Client: The residue that stands out at this site is a glutamate, a lone acid in a loop beside a largely greasy helical surface. It belongs to the phosphohistidine phosphatase from Candidatus Paracaedibacteraceae, and the binder facing it is a minibinder of 66 residues.
Target sequence: MKKLYIMRHASAVANASNRVSDKERPLNFEGRQQLANLLVSALGLFDEVTHVLCSTATRTKLTSAGLREILPIQTNYQFLDNLYHASAYSILEEVKLLPNEARDVLVIAHNPGVSQFANLANPEMTLAMGTAQIAIYDIHSSDWQALEFSDCQFRKVM
Starting binder: MKENMTDEEFQRLALRMAKLLGLDFKDKEEFKKAYEEAKKKGVKVYSKNDLKKFLEELKEFKKKKK
What does the binder do around that glutamate?

Consultant: The glutamate is the target's E69, and the binder's R12, on helix 1, forms a salt bridge with it. The same helix lays L13, R16, M17, L20 and L21 along the site, mostly over the target's L35, A36, L39 and V40. Helix 3 brings K48 and K52 to V40, and M1, in a loop, rests on L43. Nobody has measured binding here: the structures and the effects of the mutations are all output from a structure prediction model.

Client: Take R12K/L20V/K48E first. R12 holds E69, L20 covers the target's L35 and A36 while its backbone hydrogen-bonds to R32, and K48 lies against V40 and L43. Any predicted binding benefit from the three together?

Consultant: None. The model rates the variant a liability, so the parent stays as it is. It finds no reliable placement for the new side chains, so there are no new contacts to read. K48E swaps a positive charge for a negative one, which may hurt, but the three mutations can't be told apart.

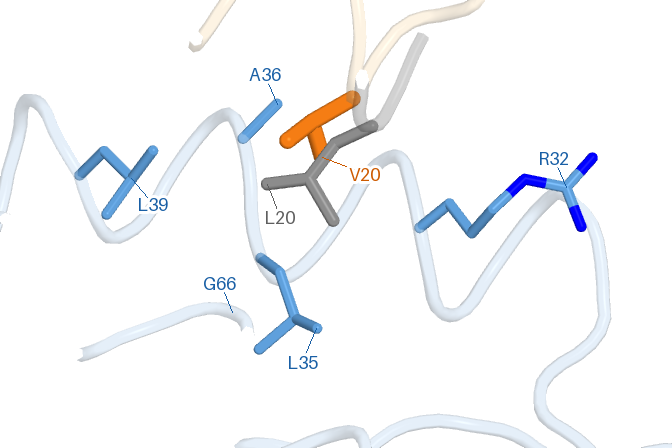
The L20V mutation with the target's R32, L35, A36, L39 and G66; the old side chain is gray, the new one orange and the target's residues blue. Throughout, dashed lines are the polar contacts of just the one model drawn; the text follows the consensus of the predictions, so the two can differ.

Client: Now R16E/L20F/K48D. R16 packs against the target's L39 and E69 with its positive charge close to R68. L20 and K48 sit as before. Is this variant a stronger binder?

Consultant: No, it is predicted to be weaker, and the parent is unchanged. Again the model can't place the variant with confidence. R16E would take a positive charge away from R68 but set an acid near the acidic E69, a plausible cost. L20F and K48D could be just as responsible.

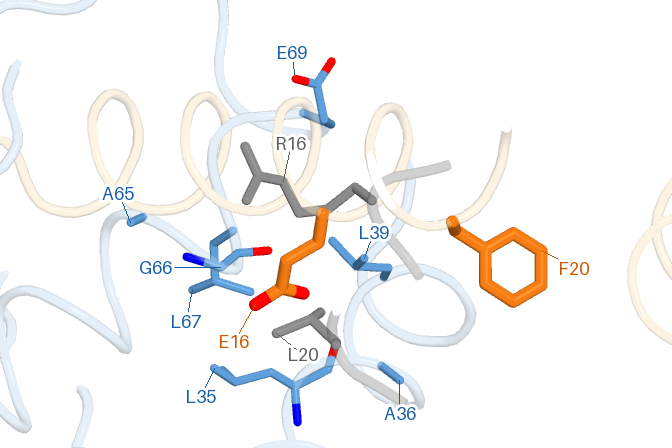
The L20F and R16E mutations, with the variant laid onto the earlier design's pose, near the target's L35, A36, L39 and E69.

Client: My supervisor wants the next one checked: is the R12H/M17I/L21T version a better binder than the parent? R12 has its salt bridge to E69, M17 covers the target's L39 and V40, and L21 packs on Q33 and A36.

Consultant: No, the prediction makes it the poorer binder, and the parent stands. No trustworthy pose comes out, so the fate of each contact is unknown. L21T puts a smaller, more polar side chain where a greasy one met A36, which may contribute. The other two mutations remain equally open to blame.

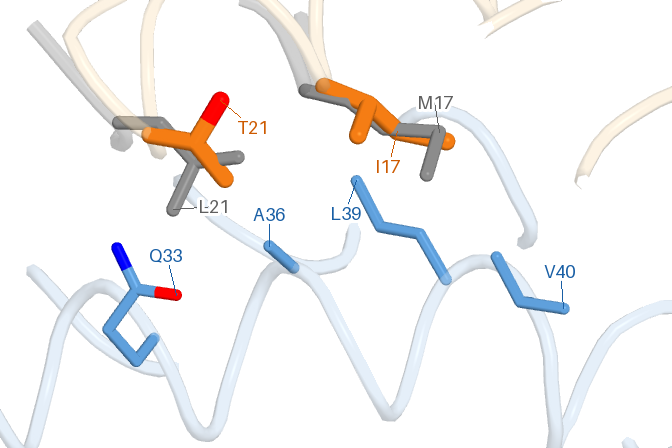
The M17I and L21T mutations with the target's Q33, A36, L39 and V40.

Client: What about R16A alone? In the parent, R16 touches the target's L39 and E69 and has R68, another positive charge, nearby. Any binding benefit?

Consultant: Yes, a predicted benefit, and R16A joins the parent. A16 still packs on E69 but no longer on L39. Since the mutation stands alone, the gain is its own. The likely reason is the removal of a positive charge that sat close to the target's R68.

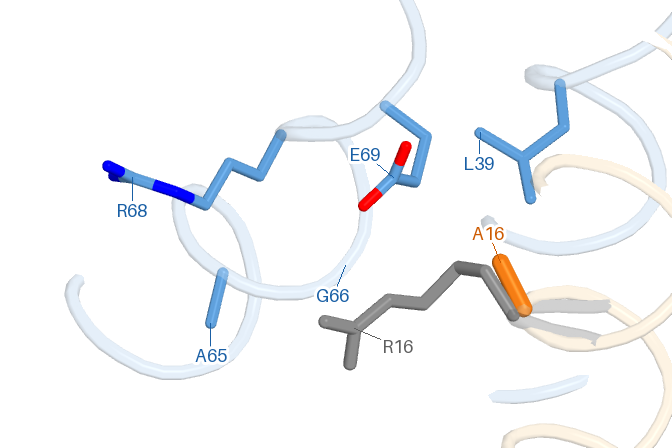
The R16A mutation with the target's L39, A65, G66, R68 and E69.

Client: On that new parent, consider L13K/L20I/L51Q/K52L. L13 packs on the target's L43 and E69, L20 holds its place over L35 and A36, L51 only grazes V40, and K52 has no lasting contact. Is the variant a stronger binder?

Consultant: No, it is predicted to be much weaker, and the parent keeps all four original residues. The model gives no dependable pose. L13K places a charge where a greasy side chain met L43, a reasonable suspect, though not one this group of four can convict.

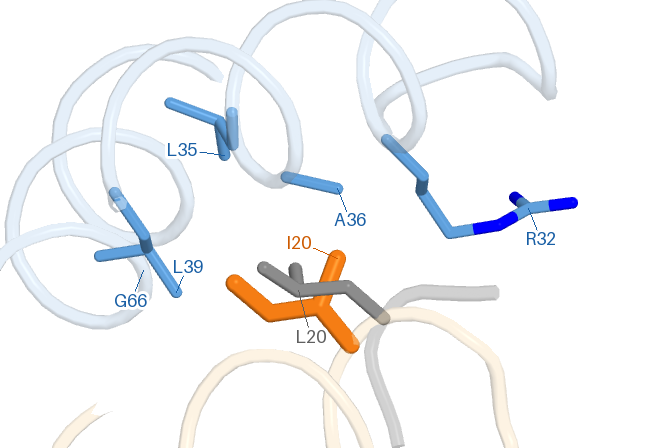
The L20I mutation with the target's R32, L35, A36, L39 and G66.

Client: Next is A16G/L21R/L51P/K52N. A16 rests on E69, L21 now reaches the target's F29 as well as Q33 and A36, L51 skims V40, and K52 touches nothing steadily. Would this make a better binder than the parent?

Consultant: No, a far poorer one by prediction, so the parent is kept. The variant's interface can't be modelled with any confidence. Proline tends to disrupt helices, and L51P puts one in helix 3, so that may be part of the damage. The other three mutations can't be cleared.

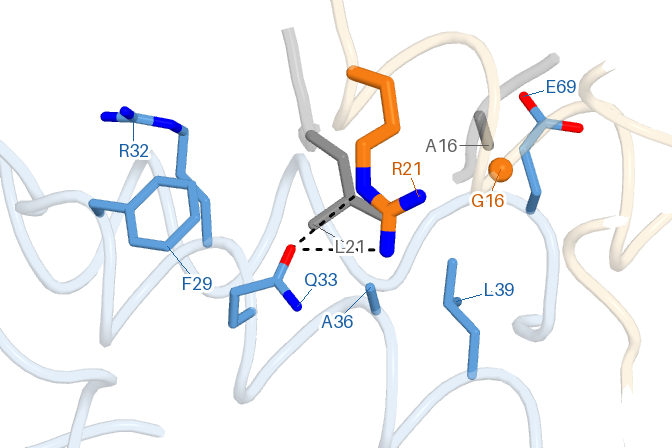
The L21R and A16G mutations with the target's F29, R32, Q33, A36, L39 and E69.

Client: And L51F by itself? L51 makes only a slight contact with the target's V40. Is any benefit predicted?

Consultant: Yes, a benefit is predicted, and L51F is carried forward. F51 packs properly on V40, probably because the larger aromatic side chain offers more greasy surface. Elsewhere, R12 gains a hydrogen bond from its side chain to the backbone of E69, on top of the salt bridge.

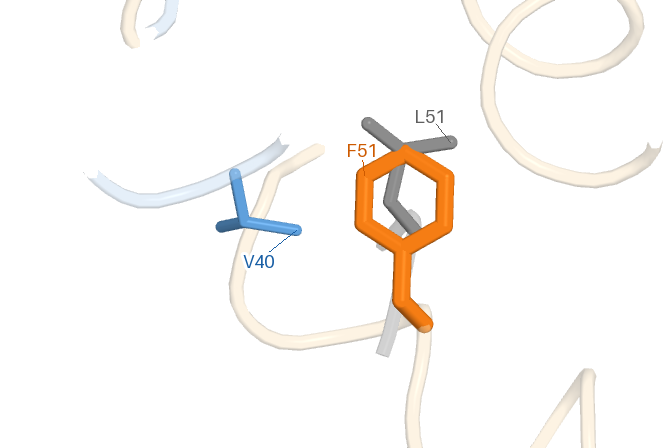
The L51F mutation with the target's V40.

Client: Then M5L/L13I/K48R. M5, in a loop, brushes the target's L43, L13 packs on L43, and K48 packs on V40. Is the variant a stronger binder?

Consultant: Yes, stronger by prediction, and all three mutations enter the parent. L5 now packs firmly on L43, I13 packs on E69, and R48 lightly touches V40, S41 and L43. The better greasy contact from L5 may help, but the gain belongs to the set, not to any one member.

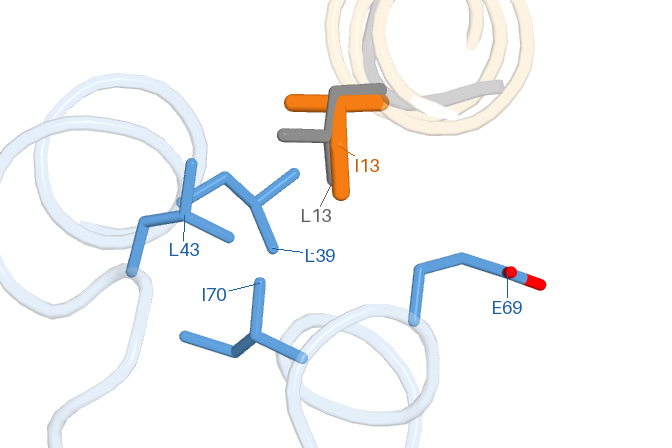
The L13I mutation with the target's L39, L43, E69 and I70.

Client: K64E reverses a charge on helix 3, at a residue with no steady contact to the target. Is that version a better binder than the parent?

Consultant: No, the two are predicted to be on par, so K64 stays. E64 has no steady contact either. M17 loses its packing on the target's A36, with no visible effect on the ranking. A residue this detached from the target has little direct say in binding.

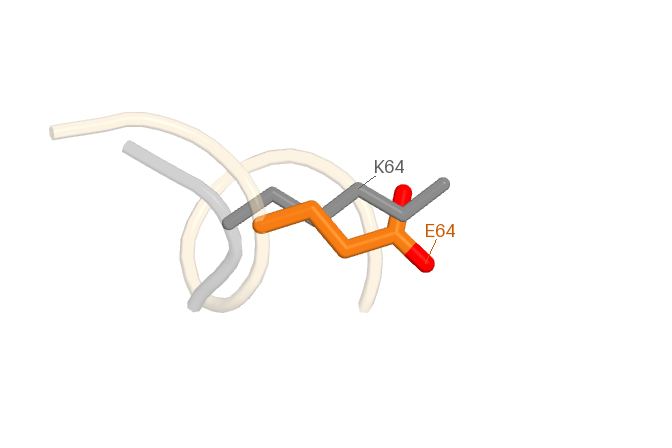
The K64E mutation, with no target residue close enough to be drawn.

Client: D7K is another charge reversal, on helix 1 this time, and D7 has no steady target contact. Any binding benefit?

Consultant: None. It is predicted to be a serious liability, and D7 stays. K7 doesn't touch the target either, so the contacts leave the result unexplained. An effect on the binder's own fold is possible, but nothing here shows it.

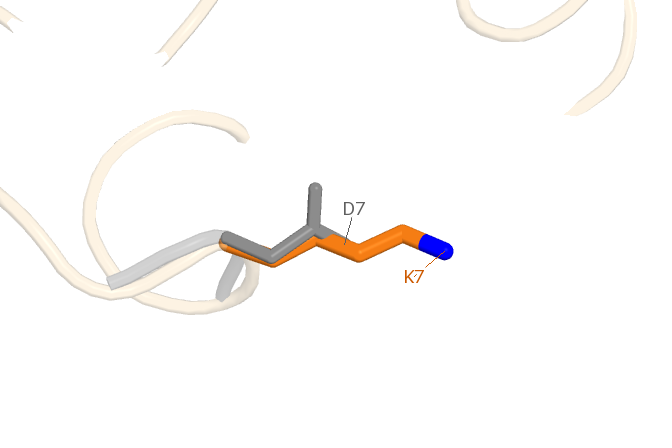
The D7K mutation, with no target residue close enough to be drawn.

Client: K2R/L15Y/K53A/L55I changes four residues, none with a steady contact to the target. Is the variant a stronger binder?

Consultant: Yes, it is predicted to be stronger, and all four mutations are carried forward. Yet none of the new residues gains a steady contact, while M17 loses A36 and L21 loses F29. The interface doesn't account for the improvement, and the four can't be separated.

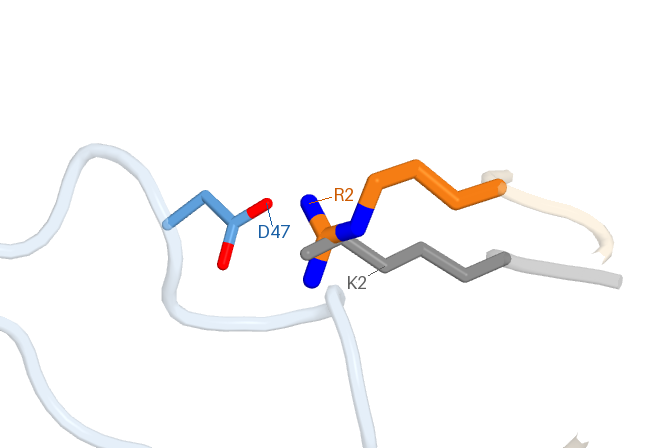
The K2R mutation with the target's D47.

Client: Now L20A/L21W/R48F. L20 packs on the target's R32, L35 and A36 and keeps its backbone bond to R32. L21 covers Q33 and A36. The side chain of R48 hydrogen-bonds to the backbone of V40 and L43. Does this version beat the parent?

Consultant: No, it is predicted to be a far poorer binder, and the parent is untouched. No credible pose emerges. Phenylalanine can't make the side-chain hydrogen bonds that R48 makes, so that loss may matter. L20A and L21W are confounded with it.

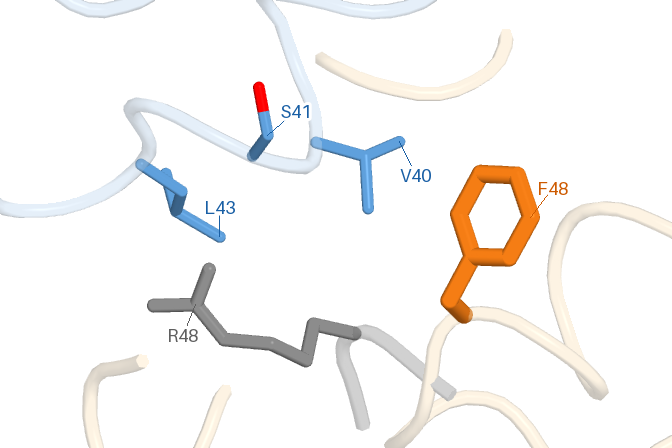
The R48F mutation, with the variant laid onto the earlier design's pose, near the target's V40, S41 and L43.

Client: I13S/L20G/R48D/F51K touches four contact positions. I13 packs on the target's L43 and I70, L20 and R48 are as just described, and F51 packs on V40. Any benefit?

Consultant: None. The variant is a large predicted liability, and the parent remains. The model can't settle on a binding pose. Three greasy side chains give way to a small polar one, a bare glycine and a charged lysine, which probably strips away much of the greasy contact. How the loss divides among the four is unknown.

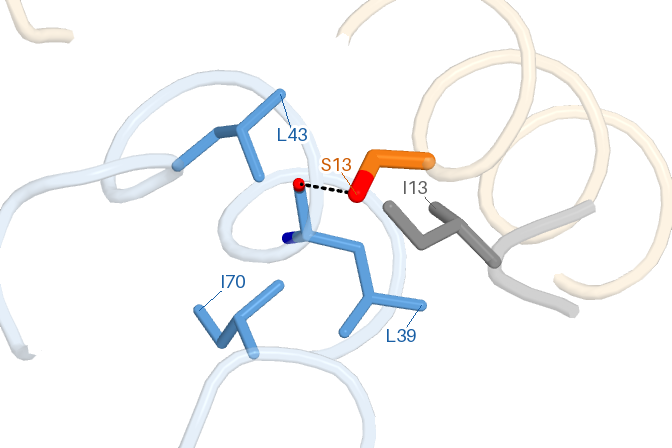
The I13S mutation with the target's L39, L43 and I70.

Client: K65N sits near the end of the chain, and K65 makes no steady contact with the target. Is the variant a stronger binder?

Consultant: No, it is predicted to bind about as well, and the parent keeps K65. N65 has no steady contact either. Losing one positive charge here seems not to matter, as expected for a position away from the interface.

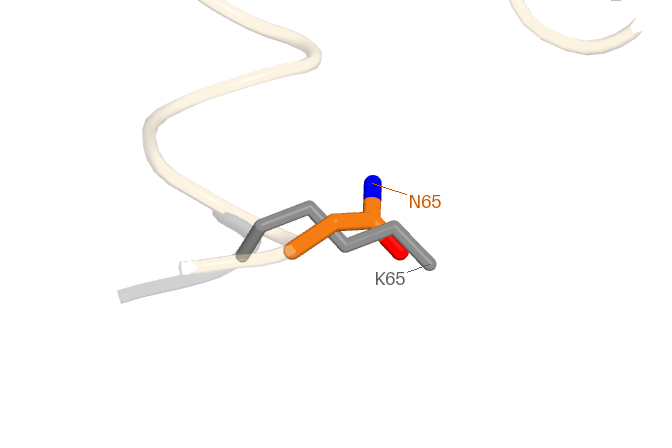
The K65N mutation, with no target residue close enough to be drawn.

Client: N49S lies on helix 3, next to R48, but N49 itself has no steady target contact. Is it an improvement on the parent?

Consultant: No, they are on par by prediction, and N49 is retained. S49 also stays clear of the target. L20 loses its packing on R32, but the ranking hardly moves. Swapping one small polar residue for another is a mild change.

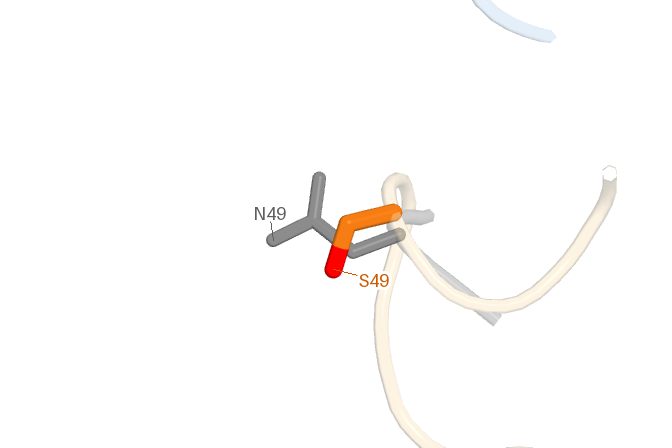
The N49S mutation, with no target residue close enough to be drawn.

Client: R2E/L20E/R48H/F51L is next. R2 is free of the target, L20 packs on R32, L35 and A36, R48 bonds to the backbone of V40 and L43, and F51 packs on V40. Any predicted benefit?

Consultant: None, and the predicted harm is large, so the parent stands. E20 keeps the backbone bond to R32 but packs only on L35. H48 merely skims V40 and L43, L51 still packs on V40, and E2 touches nothing steadily. A charged side chain in L20's greasy spot is a likely problem, though the weakened contact at 48 could matter too.

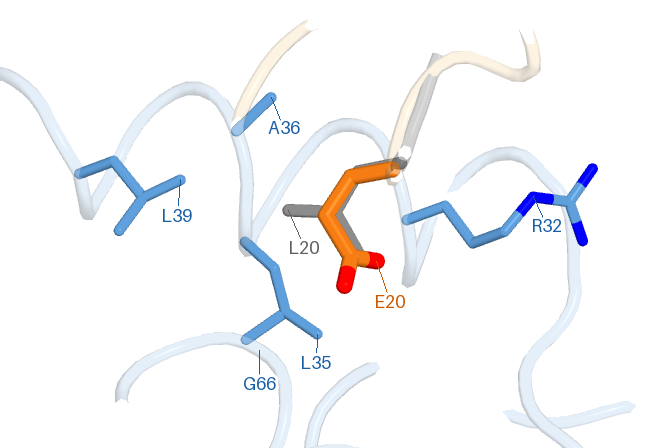
The L20E mutation with the target's R32, L35, A36, L39 and G66.

Client: A gentler swap at the same place comes in R2Q/L20I/F51A, with the parent's contacts as before. Is that variant a stronger binder?

Consultant: No, it is predicted to be much weaker, and the parent is kept. I20 loses the backbone bond to R32 yet adds packing on L39 and G66. I13, M17 and R48 each gain a contact too, while A51 scarcely meets V40 and Q2 stays free. Those gains don't fit the poor ranking. The small alanine at 51 is one possible cause, not an isolated one.

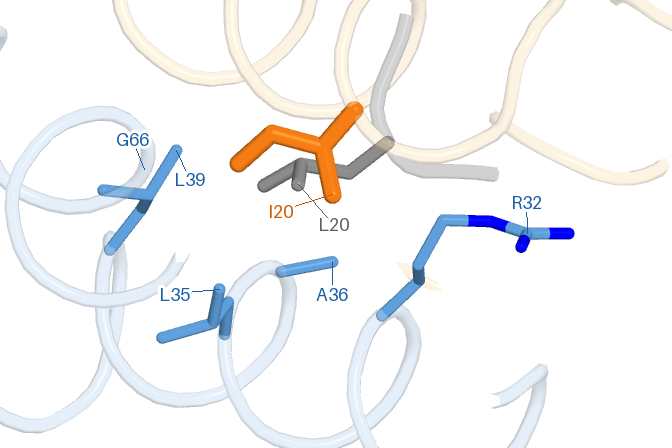
The L20I mutation with the target's R32, L35, A36, L39 and G66.

Client: E8K reverses the charge right beside D7, and E8 has no steady target contact. Is it a better binder than the parent?

Consultant: No, the prediction puts them level, and E8 stays. K8 remains clear of the target. M1 picks up L43 and L20 trades R32 for L39, with no net effect. Compared with D7K, this suggests that charge reversal on this stretch isn't harmful everywhere.

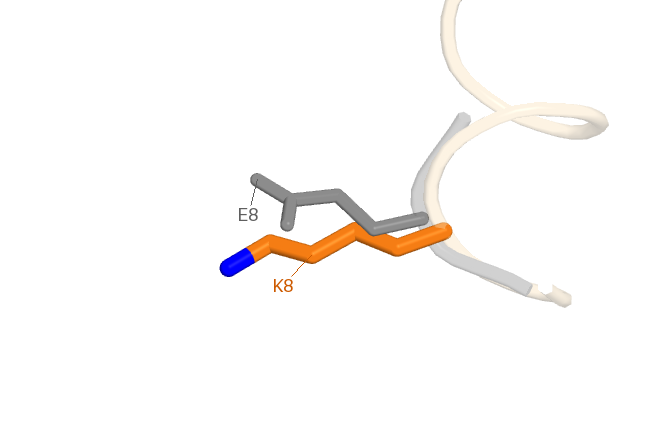
The E8K mutation, with no target residue close enough to be drawn.

Client: Which design is the overall best, then?

Consultant: The parent that took in K2R/L15Y/K53A/L55I, on top of R16A, L51F and M5L/L13I/K48R. It is predicted to be far better than the starting binder, with a confidently modelled interface.
Final binder: MRENLTDEEFQRIAYAMAKLLGLDFKDKEEFKKAYEEAKKKGVKVYSRNDFKAFIEELKEFKKKKK

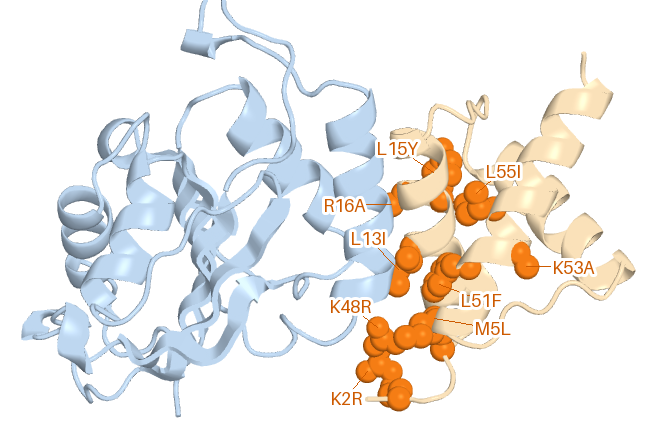
The whole final complex, with the target in pale blue, the binder in pale orange and the side chains that differ from the start as orange spheres.

Client: So what does this target want from a binder?

Consultant: The predictions favor a greasy helix 1 face with one well-placed positive charge. That charge is R12, which pairs with the target's E69. Lysine and histidine there appear only in losing groups, so arginine is the safer choice, not a proven need. At 16, small and neutral is favored: alanine beats arginine on its own, while glutamate and glycine have only failed in company.

Client: And the greasy positions?

Consultant: Keep leucine at 20 and 21 and methionine at 17, over the target's helical surface. Every replacement tried there sits in a losing group, so the case is consistent but not isolated. At 13, isoleucine came in with a winning set, while lysine and serine came in with losing ones. Leucine at 5 also arrived with that winning set, and it packs on L43.

Client: Helix 3?

Consultant: An aromatic at 51 has the clearest support, since L51F helps alone by packing on V40. At 48, the predictions favor a positive side chain, ideally arginine, which can bond to the backbone of V40 and L43. Acids, histidine and phenylalanine there all sit in losing groups.

Client: What should be avoided?

Consultant: Charged or polar side chains in the greasy contact positions, a second acid facing E69, and proline within helix 3, all reasonable cautions rather than isolated findings. Away from the interface, 8, 49, 64 and 65 tolerate the single changes tried. D7 is the exception: leave it alone, even though its contacts don't say why.